# Shaping an antibody Fv against an archaeal thiamine-binding protein

The target is a thiamine-binding protein from a Thermoprotei archaeon, possibly a single domain of it: MQLGKVLNIVEDGKVVHVSITIIPLGVGTSISHYVAKTVEILEELGYKPIVGPSETSFELRSLEELGKIIRKIHDTIHSMGVQRIITAIMIDDRRDKYQPLEAKVEKVKYLRRTIKRRPLGVI

The starting binder is an antibody Fv with a heavy and a light chain: VH: EVQLVESGGGLVQPGGSLRLSCAASGFTFSLGVITWVRQAPGKGLEWIGYIKILLDTAYYASWAKSRSTISRDTSKNTVYLQMGSLRAEDMAVYYCARLKIKGYAYLAAWGQGTTVTVSS VL: AIRMTQSPSSFSASTGDRVTITCQASESGGKSLSWYQQKPGKAPKLLIYYASSLQSGVPSRFSGSGSGTDFTLTISSLQPEDFATYYCAQDYGSYSNFGVFGGGTKVEIK

Structure prediction before any mutation:
């Protein structure tokens, strides 16, 4: 059997799922270019964001990463002329991963990852 | 344009260590992701790891994790690879490359490489 | 276990030939594949990302296709500067995982 997978399936530390909603104030009715810029920033920083209907989702190795990410996003959106930004953040920090429902859990984990994968042509 | 220059290769003894440098320019260094890849003589490409520079967090292939450290110095726009417990199979050209993501990761720009020779 | 199988491992061709190189992944990854060219003594160079997107500055005779597990690099009319080794690499879509390289395809002058 060839075992060519280079990737380890477990990193040191935890994987935290984060969803953000960026709400720029005072900018009229179109916000899609702010969402596109947010995706671009996340990709530049080495993340793989998934854009949902109301949020942008990604994974972190630790919560300590989040502060620098959000600061970069806010500074960039501010430089685009936005004077006030409201950002909603949902953090899913699940630490109870040992479940007796491994077949169902594996299917749900797969579906969660495929739902949150980066779509081509974001916005 | 992005430029990456590796240095620090040379002759090392088995059991020794290496410290390679990757000097980067042509992009905002703190926002970049730099990857190390190696190629043994006559062999294919092998991923070692990468670093997210802003976050100072590094990620490694399973085989490299126990003996490798990827770090950076933002004042010098430089990324480093340190690897210990060297063996003959570590003889290779070592490249750094800029990892970019457009939906998926790819290695957009590469340095010219630095050669590490492990004596026997 | 994820493995990239690249075919053929080598072959001879003449200038002007249409050349096709394939990569097959052991697991589906959508369009997560990229293609690289390496000339002797030189660093690899990106040709194609996202399975079919041509990198800036790469000649239009290069094209990529495929998704899932089966991917193809095509050179429509081989030029003297195209004799090289070609590698594929796939990113498998996990946030904390990294891709794997194919074994390479050497294109030699006939």
């Amino acid at each position: 059997m060839q075992l060519g997978k280079v990737l380890n399936i477990v990193e040191d530390g935890k994987v935290v799922h984060v969803s953000i909603t960026i709400i720029p104030l005072g900018v009229g009715t179109s916000i899609s270019h702010y969402v596109a810029k947010t995706v671009e920033i996340l990709e530049e920083l080495g993340y793989k964001p998934i854009v949902g209907p109301s949020e942008t989702s990604f994974e972190l190795r630790s919560l300590e990463e989040l502060g620098k990410i959000i600061r970069k996003i806010h500074d960039t959106i501010h430089s685009m002329g936005v004077q006030r930004i409201i950002t909603a953040i949902m953090i899913d920090d699940r630490r109870d991963k040992y479940q007796p429902l491994e077949a169902k859990v594996e299917k749900v984990k797969y579906l969660r990852r495929t739902i949150k994968r980066r779509p081509l042509g974001v916005i | 344009e992005v430029q990456l220059v590796e240095s620090g290769g040379g002759l090392v003894q088995p059991g020794g260590s290496l410290r390679l440098s990757c000097a980067a320019s042509g992009f905002t260094f703190s926002l970049g992701v730099i990857t190390w890849v190696r190629q043994a003589p006559g062999k294919g490409l092998e991923w070692i790891g990468y670093i997210k520079i802003l976050l100072d967090t590094a990620y490694y292939a399973s085989w490299a994790k126990s003996r490798s450290t990827i770090s950076r110095d933002t004042s010098k726009n430089t990324v480093y690879l340190q690897m210990g417990s060297l063996r003959a199979e570590d003889m290779a050209v070592y490249y750094c490359a800029r990892l970019k993501i457009k939906g998926y990761a790819y290695l957009a720009a590469w340095g010219q490489g630095t050669t590490v020779t492990v004596s026997s | 276990a994820i493995r990239m199988t690249q075919s053929p491992s080598s072959f001879s061709a003449s200038t002007g030939d249409r050349v096709t190189i394939t990569c097959q992944a052991s697991e589906s990854g959508g369009k997560s594949l990229s293609w690289y060219q390496q000339k002797p003594g030189k660093a690899p160079k990106l040709l194609i990302y996202y399975a079919s997107s041509l990198q800036s500055g790469v000649p239009s005779r290069f094209s990529g296709s495929g998704s899932g597990t089966d991917f193809t690099l095509t050179i429509s009319s081989l030029q003297p500067e195209d004799f090289a080794t070609y590698y594929c690499a796939q990113d498998y879509g996990s946030y904390s995982n990294f891709g794997v390289f194919g074994g390479g395809t050497k294109v030699e002058i006939k």

Residues are numbered sequentially along each chain, not by an antibody scheme. All structures and effects described here come from a structural model and remain unverified by experiment.

The site includes two helical patches of the target, Glu43 to Leu45 and Glu65 to Lys72, and the loop from Gly46 to Lys48. At the start, the heavy chain covers most of this surface, while light Asp91 pairs with target Lys48 and other light residues reach the target's N-terminal region. Each step mutates the template, meaning the best design so far.

## Step 1: heavy L54F + light F98L

Predicted affinity following heavy L54F + light F98L increases relative to the starting template. In CDR-H2, heavy Leu54 rests against target Leu45, whereas Phe54 also reaches Lys68 and Lys72. An aromatic ring suits this surface, since lysine stems are largely hydrocarbon.

Light position 98, in CDR-L3, makes no lasting contact with either side chain. The pose shifts, bringing light Tyr95 against target Arg61. Phe54 is the likelier contributor, though it is not tested alone. Both mutations enter the template.

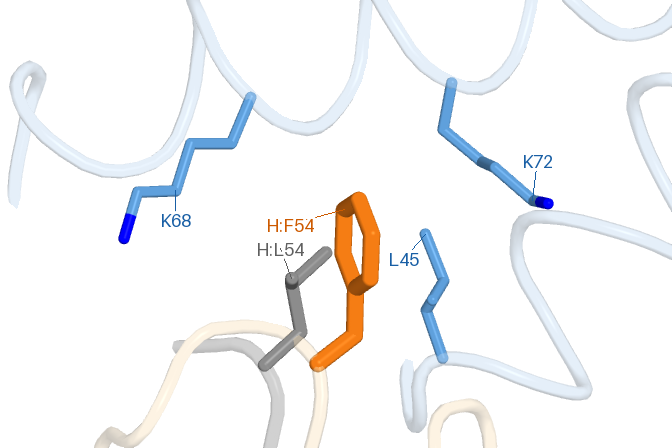
Heavy L54F beside target Leu45, Lys68 and Lys72, with the old side chain gray, the new one orange and target residues blue. Dashes in these pictures mark polar contacts in a single prediction; the description keeps to bonds found in a majority of the models.

## Step 2: heavy G32S + I101L

With heavy G32S + I101L, affinity will probably fall sharply. Heavy Gly32, in CDR-H1, only grazes target Glu44, while Ile101, in CDR-H3, lies across Glu43, Gly46, Tyr47 and Lys48. The model cannot place the variant reliably. Leucine's different branching may spoil the fit, or serine may disturb a backbone that needs glycine. The template stands.

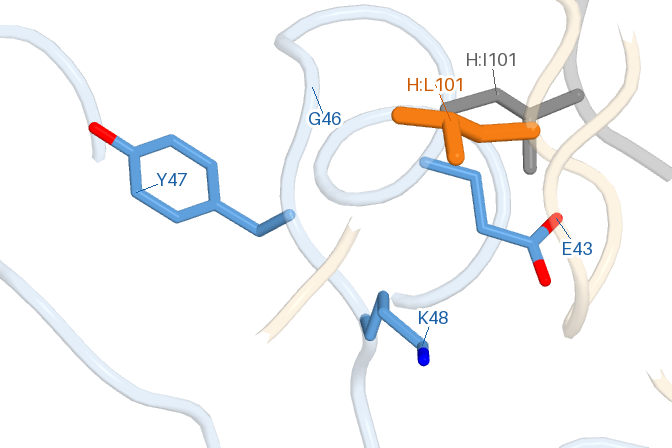
Heavy I101L with target Glu43, Gly46, Tyr47 and Lys48.

## Step 3: heavy L31Q + L55A

Computed binding strength for heavy L31Q + L55A seems far lower than for the template. Heavy Leu31, in CDR-H1, leans on target Lys72, and Leu55, in CDR-H2, on Tyr47 and Lys68. No dependable pose emerges for the variant. Giving up nonpolar surface at both positions may be too costly, but their shares cannot be separated. Neither mutation is kept.

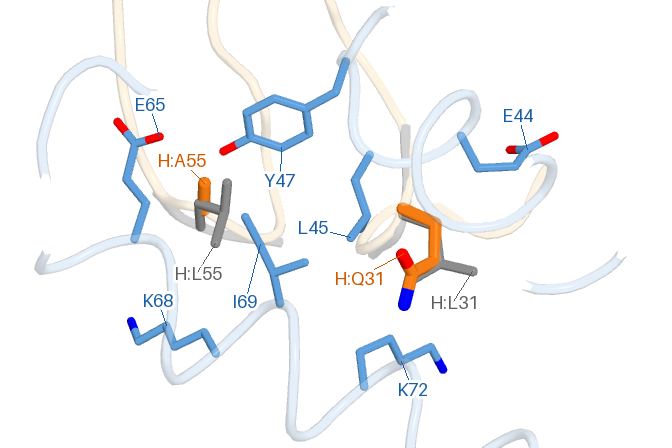
Heavy L31Q + L55A laid onto the template's pose, near target Leu45, Tyr47, Lys68 and Lys72.

## Step 4: heavy K52S

As for heavy K52S, the binder is predicted to end up binding much worse. Heavy Lys52, in CDR-H2, hydrogen-bonds to the backbone of target Gly46 and lies along Gly46 and Tyr47. With serine, the binding mode becomes uncertain. Presumably so short a side chain can neither reach the backbone nor replace the packing of the lysine stem. Lys52 stays.

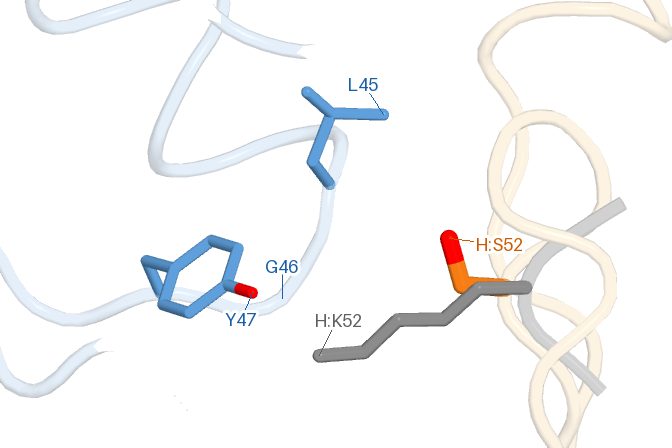
Heavy K52S with target Leu45, Gly46 and Tyr47.

## Step 5: heavy L31D + light G93L

The heavy L31D + light G93L pair enhances predicted affinity. Where heavy Leu31 simply rests on target Lys72, Asp31 forms a salt bridge with it and also touches Leu45 in a shifted pose. A carboxylate is a natural partner for the lysine's positive tip.

Light position 93, in CDR-L3, only brushes target Lys48 before and after. The salt bridge is the more evident explanation, although the mutations arrive together. Both join the template.

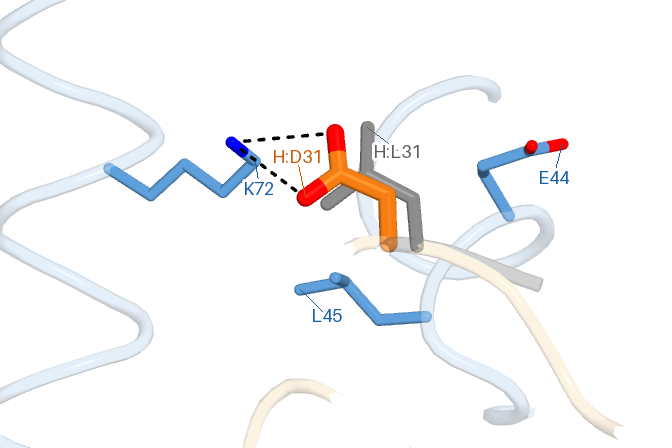
Heavy L31D with target Glu44, Leu45 and Lys72.

## Step 6: heavy F54Y

For the heavy F54Y variant, the modelled interface binds about as well as before. Tyrosine keeps the ring's contacts with target Leu45, Lys68 and Lys72 and adds a hydrogen bond to the Lys68 backbone. Meanwhile the pose moves, and heavy Leu55 loses touch with target Ile69. The new bond may merely offset that loss or the cost of taking a hydroxyl out of water. Phe54 remains.

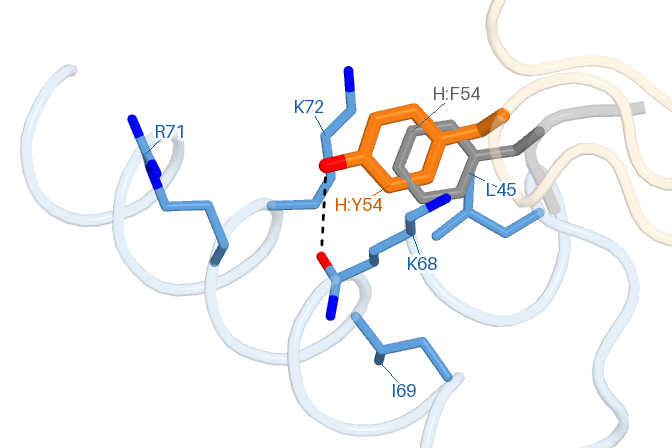
Heavy F54Y with target Leu45, Lys68, Ile69, Arg71 and Lys72.

## Step 7: heavy D31Y + light S94P

Following heavy D31Y + light S94P, predicted affinity decreases steeply against the template. Heavy Tyr31 still touches and hydrogen-bonds to target Lys72, but the salt bridge and the Leu45 contact are gone. Light position 94, in CDR-L3, stays marginal, with serine skimming target Lys48 and Glu59, and proline Glu59, Tyr98 and Pro100.

In the altered pose, light Leu93 and Asn97 gain hydrogen bonds to target Lys48 and Gly46, while heavy Leu55 leaves Ile69. The lost charge pair, a loop constrained by proline, or both could be responsible. The variant is dropped.

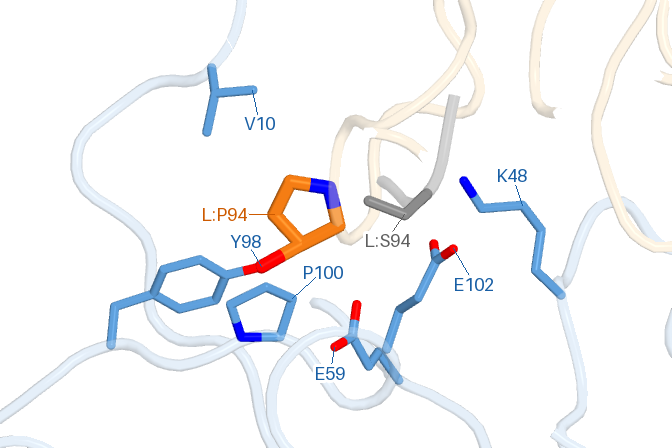
Light S94P near target Lys48, Glu59, Tyr98 and Pro100.

## Step 8: heavy V33H + light Y92D

In the event of heavy V33H + light Y92D, affinity is expected to drop greatly. Both original residues, in CDR-H1 and CDR-L3 respectively, make only glancing contacts. Heavy His33 now hydrogen-bonds to the backbone of target Glu44, and light Asp92 forms a salt bridge with Lys48.

However, the binder shifts. Heavy Lys52 moves its hydrogen bond and packing from target Gly46 to Leu45, and heavy Asp31 loses Leu45. The new polar bonds seem to come at the expense of a better arrangement, so the template is unchanged.

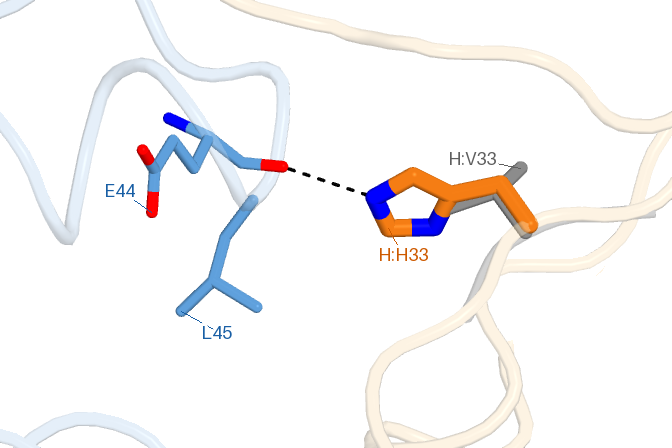
Heavy V33H with target Glu44 and Leu45, the template laid onto the variant's pose.

## Step 9: heavy Y104D + light L93Q

Predicted binding strength for heavy Y104D + light L93Q looks level with the template. Heavy position 104, in CDR-H3, has no persistent contact either way, and light Gln93 gives up only a faint touch on target Lys48. Neither side chain appears essential, which also points toward Asp31 as the source of the gain in step 5. Neither mutation is adopted.

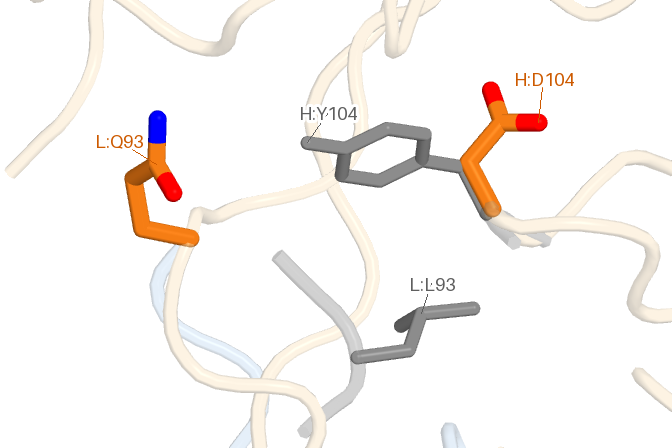
Light L93Q and heavy Y104D, with the template laid onto the variant's pose and no target residue near enough to draw.

## Step 10: heavy G103A

With heavy G103A, the binder ends up binding about as well as before in the model. This CDR-H3 position hydrogen-bonds to target Glu43 through its backbone, which alanine does just as glycine does. The added methyl group seems tolerated but brings no new contact. Gly103 is retained.

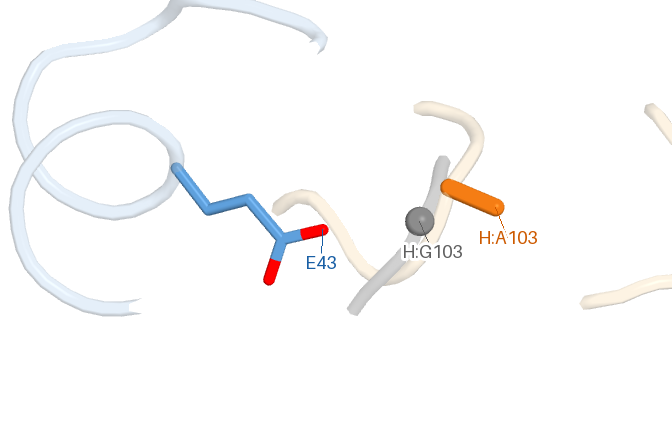
Heavy G103A beside target Glu43.

## Step 11: heavy D31L + light N97S

The heavy D31L + light N97S combination reduces predicted affinity. Back to leucine, heavy position 31 rests on target Glu44 and Lys72 but forfeits the salt bridge and the Leu45 contact. In CDR-L3, light Asn97 skims target Val6 to Ile9, whereas Ser97 settles against Ile9. Heavy Leu55 also slips off target Ile69.

The result again fits a preference for Asp31, with the caveat of a second mutation. The template holds.

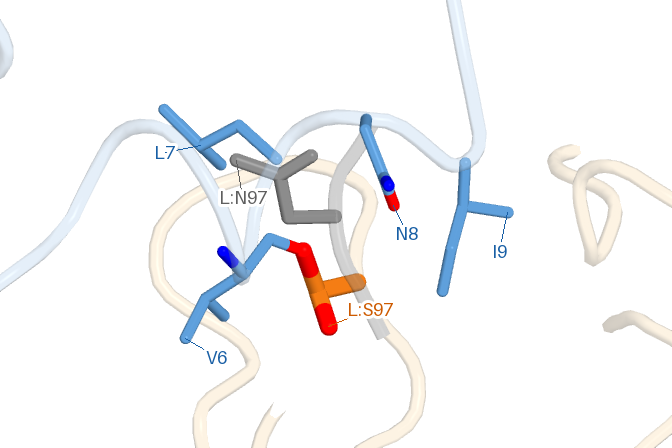
Light N97S with target Val6, Leu7, Asn8 and Ile9.

## Step 12: heavy L55V

For the heavy L55V variant, the interface is predicted to bind better. Heavy Leu55 touches target Tyr47, Glu65, Lys68 and Ile69, while the shorter valine keeps only Glu65. Light Tyr95 also loses contact with target Glu59 as the pose changes.

The contacts do not explain this gain. A compact, branched side chain may let CDR-H2 sit more comfortably, though step 3 cautions against assuming that smaller is always better. Val55 enters the template.

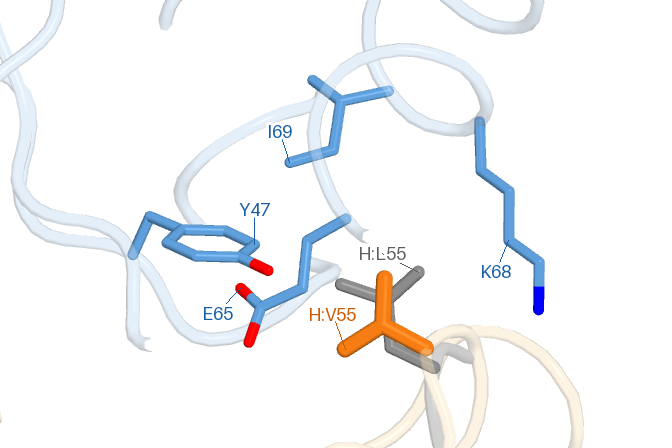
Heavy L55V with target Tyr47, Glu65, Lys68 and Ile69.

## Step 13: light S96R

Following light S96R, computed affinity is maintained at about the template's level. Light Ser96, in CDR-L3, hydrogen-bonds to target Tyr98. Arginine instead forms a salt bridge with target Asp12, bonds to the Lys14 backbone and lies against Lys14 and Val15. Losing the original bond and immobilizing a long side chain may cancel these gains. Ser96 stays.

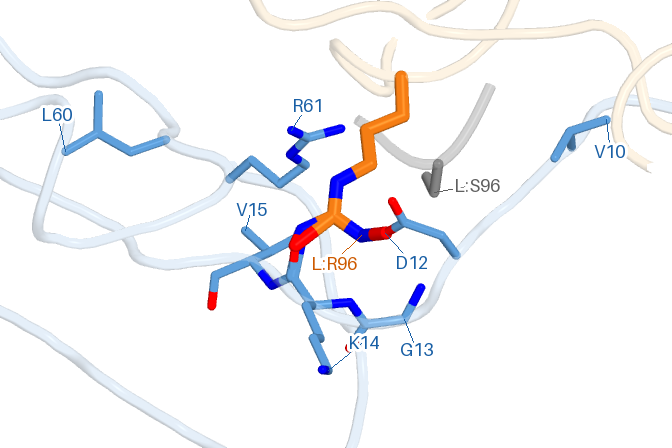
Light S96R near target Asp12, Lys14 and Val15.

## Step 14: light L98V

In the event of light L98V, affinity will probably stay put. Light Leu98 only just reaches target Leu7, and valine makes no lasting contact, so there is apparently little to lose. The template keeps Leu98.

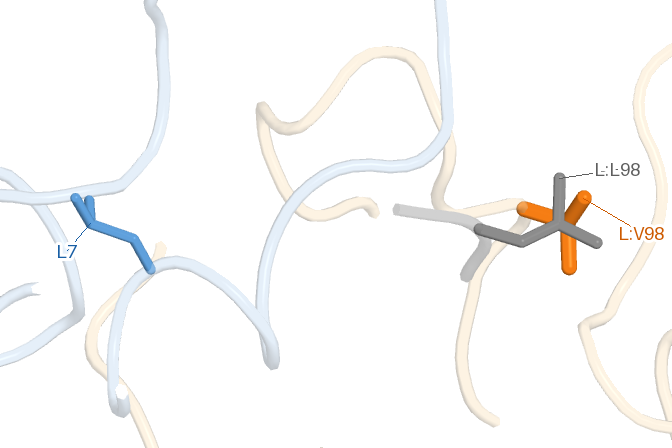
Light L98V near target Leu7.

## Step 15: heavy K52D + light S94T

Predicted binding strength for heavy K52D + light S94T is far below the template's. The model finds no trustworthy pose. Light Ser94 hardly meets target Lys48, whereas heavy Lys52 grips Gly46 and Tyr47. Aspartate is short and cannot normally donate a hydrogen bond to a backbone carbonyl. Given step 4, losing the lysine is the probable cause, and the variant is set aside.

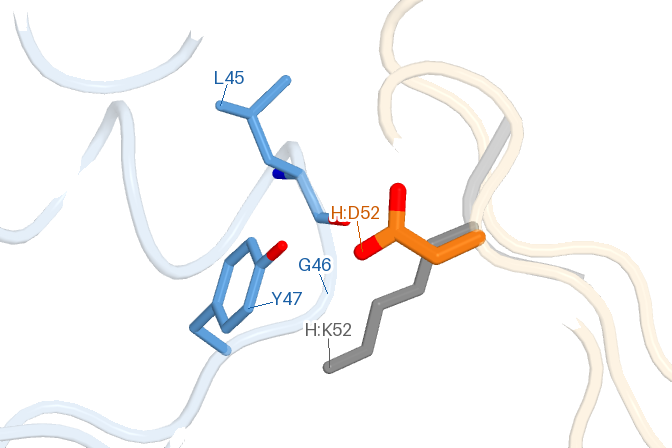
Heavy K52D laid onto the template's pose, with target Leu45, Gly46 and Tyr47.

## The resulting design

The best design is that of step 12, carrying heavy L31D + L54F + L55V and light G93L + F98L: VH: EVQLVESGGGLVQPGGSLRLSCAASGFTFSDGVITWVRQAPGKGLEWIGYIKIFVDTAYYASWAKSRSTISRDTSKNTVYLQMGSLRAEDMAVYYCARLKIKGYAYLAAWGQGTTVTVSS VL: AIRMTQSPSSFSASTGDRVTITCQASESGGKSLSWYQQKPGKAPKLLIYYASSLQSGVPSRFSGSGSGTDFTLTISSLQPEDFATYYCAQDYLSYSNLGVFGGGTKVEIK

Its interface is modelled with confidence, and it is predicted to bind far better than the starting Fv.

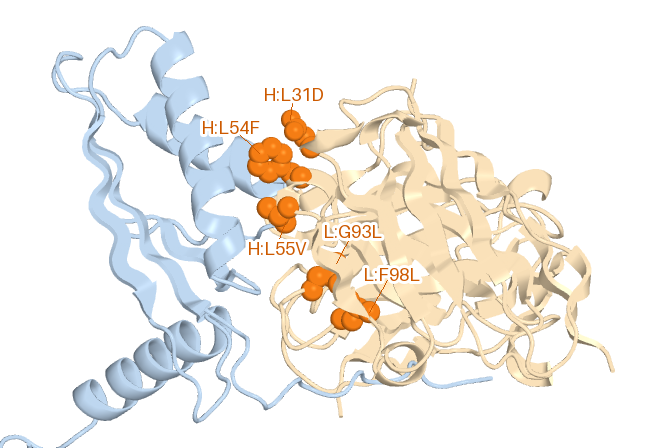
The whole final complex, with the target pale blue, the binder pale orange and side chains that differ from the start as orange spheres.

## What this target wants

The predictions favor an interface led by the heavy chain. Position 52 calls for lysine, reaching the backbone of target Gly46. Position 54 suits an aromatic ring over target Leu45, Lys68 and Lys72, and position 55 does better with valine than leucine. Aspartate at 31, opposite target Lys72, and isoleucine at 101, across the Gly46 loop, also appear preferred, although that evidence comes from paired mutations.

Around this core, the final model pairs heavy Arg98 with target Glu44 and light Asp91 with target Lys48, and bonds the backbone of heavy 103 to target Glu43. Heavy 103 accepts glycine or alanine, while heavy 104 and light 93, 96 and 98 tolerate change.

The predictions argue against shortening heavy Lys52, giving up the charge at heavy 31, or adding polar bonds that displace the binder from target Gly46. More contacts do not by themselves mean stronger predicted binding.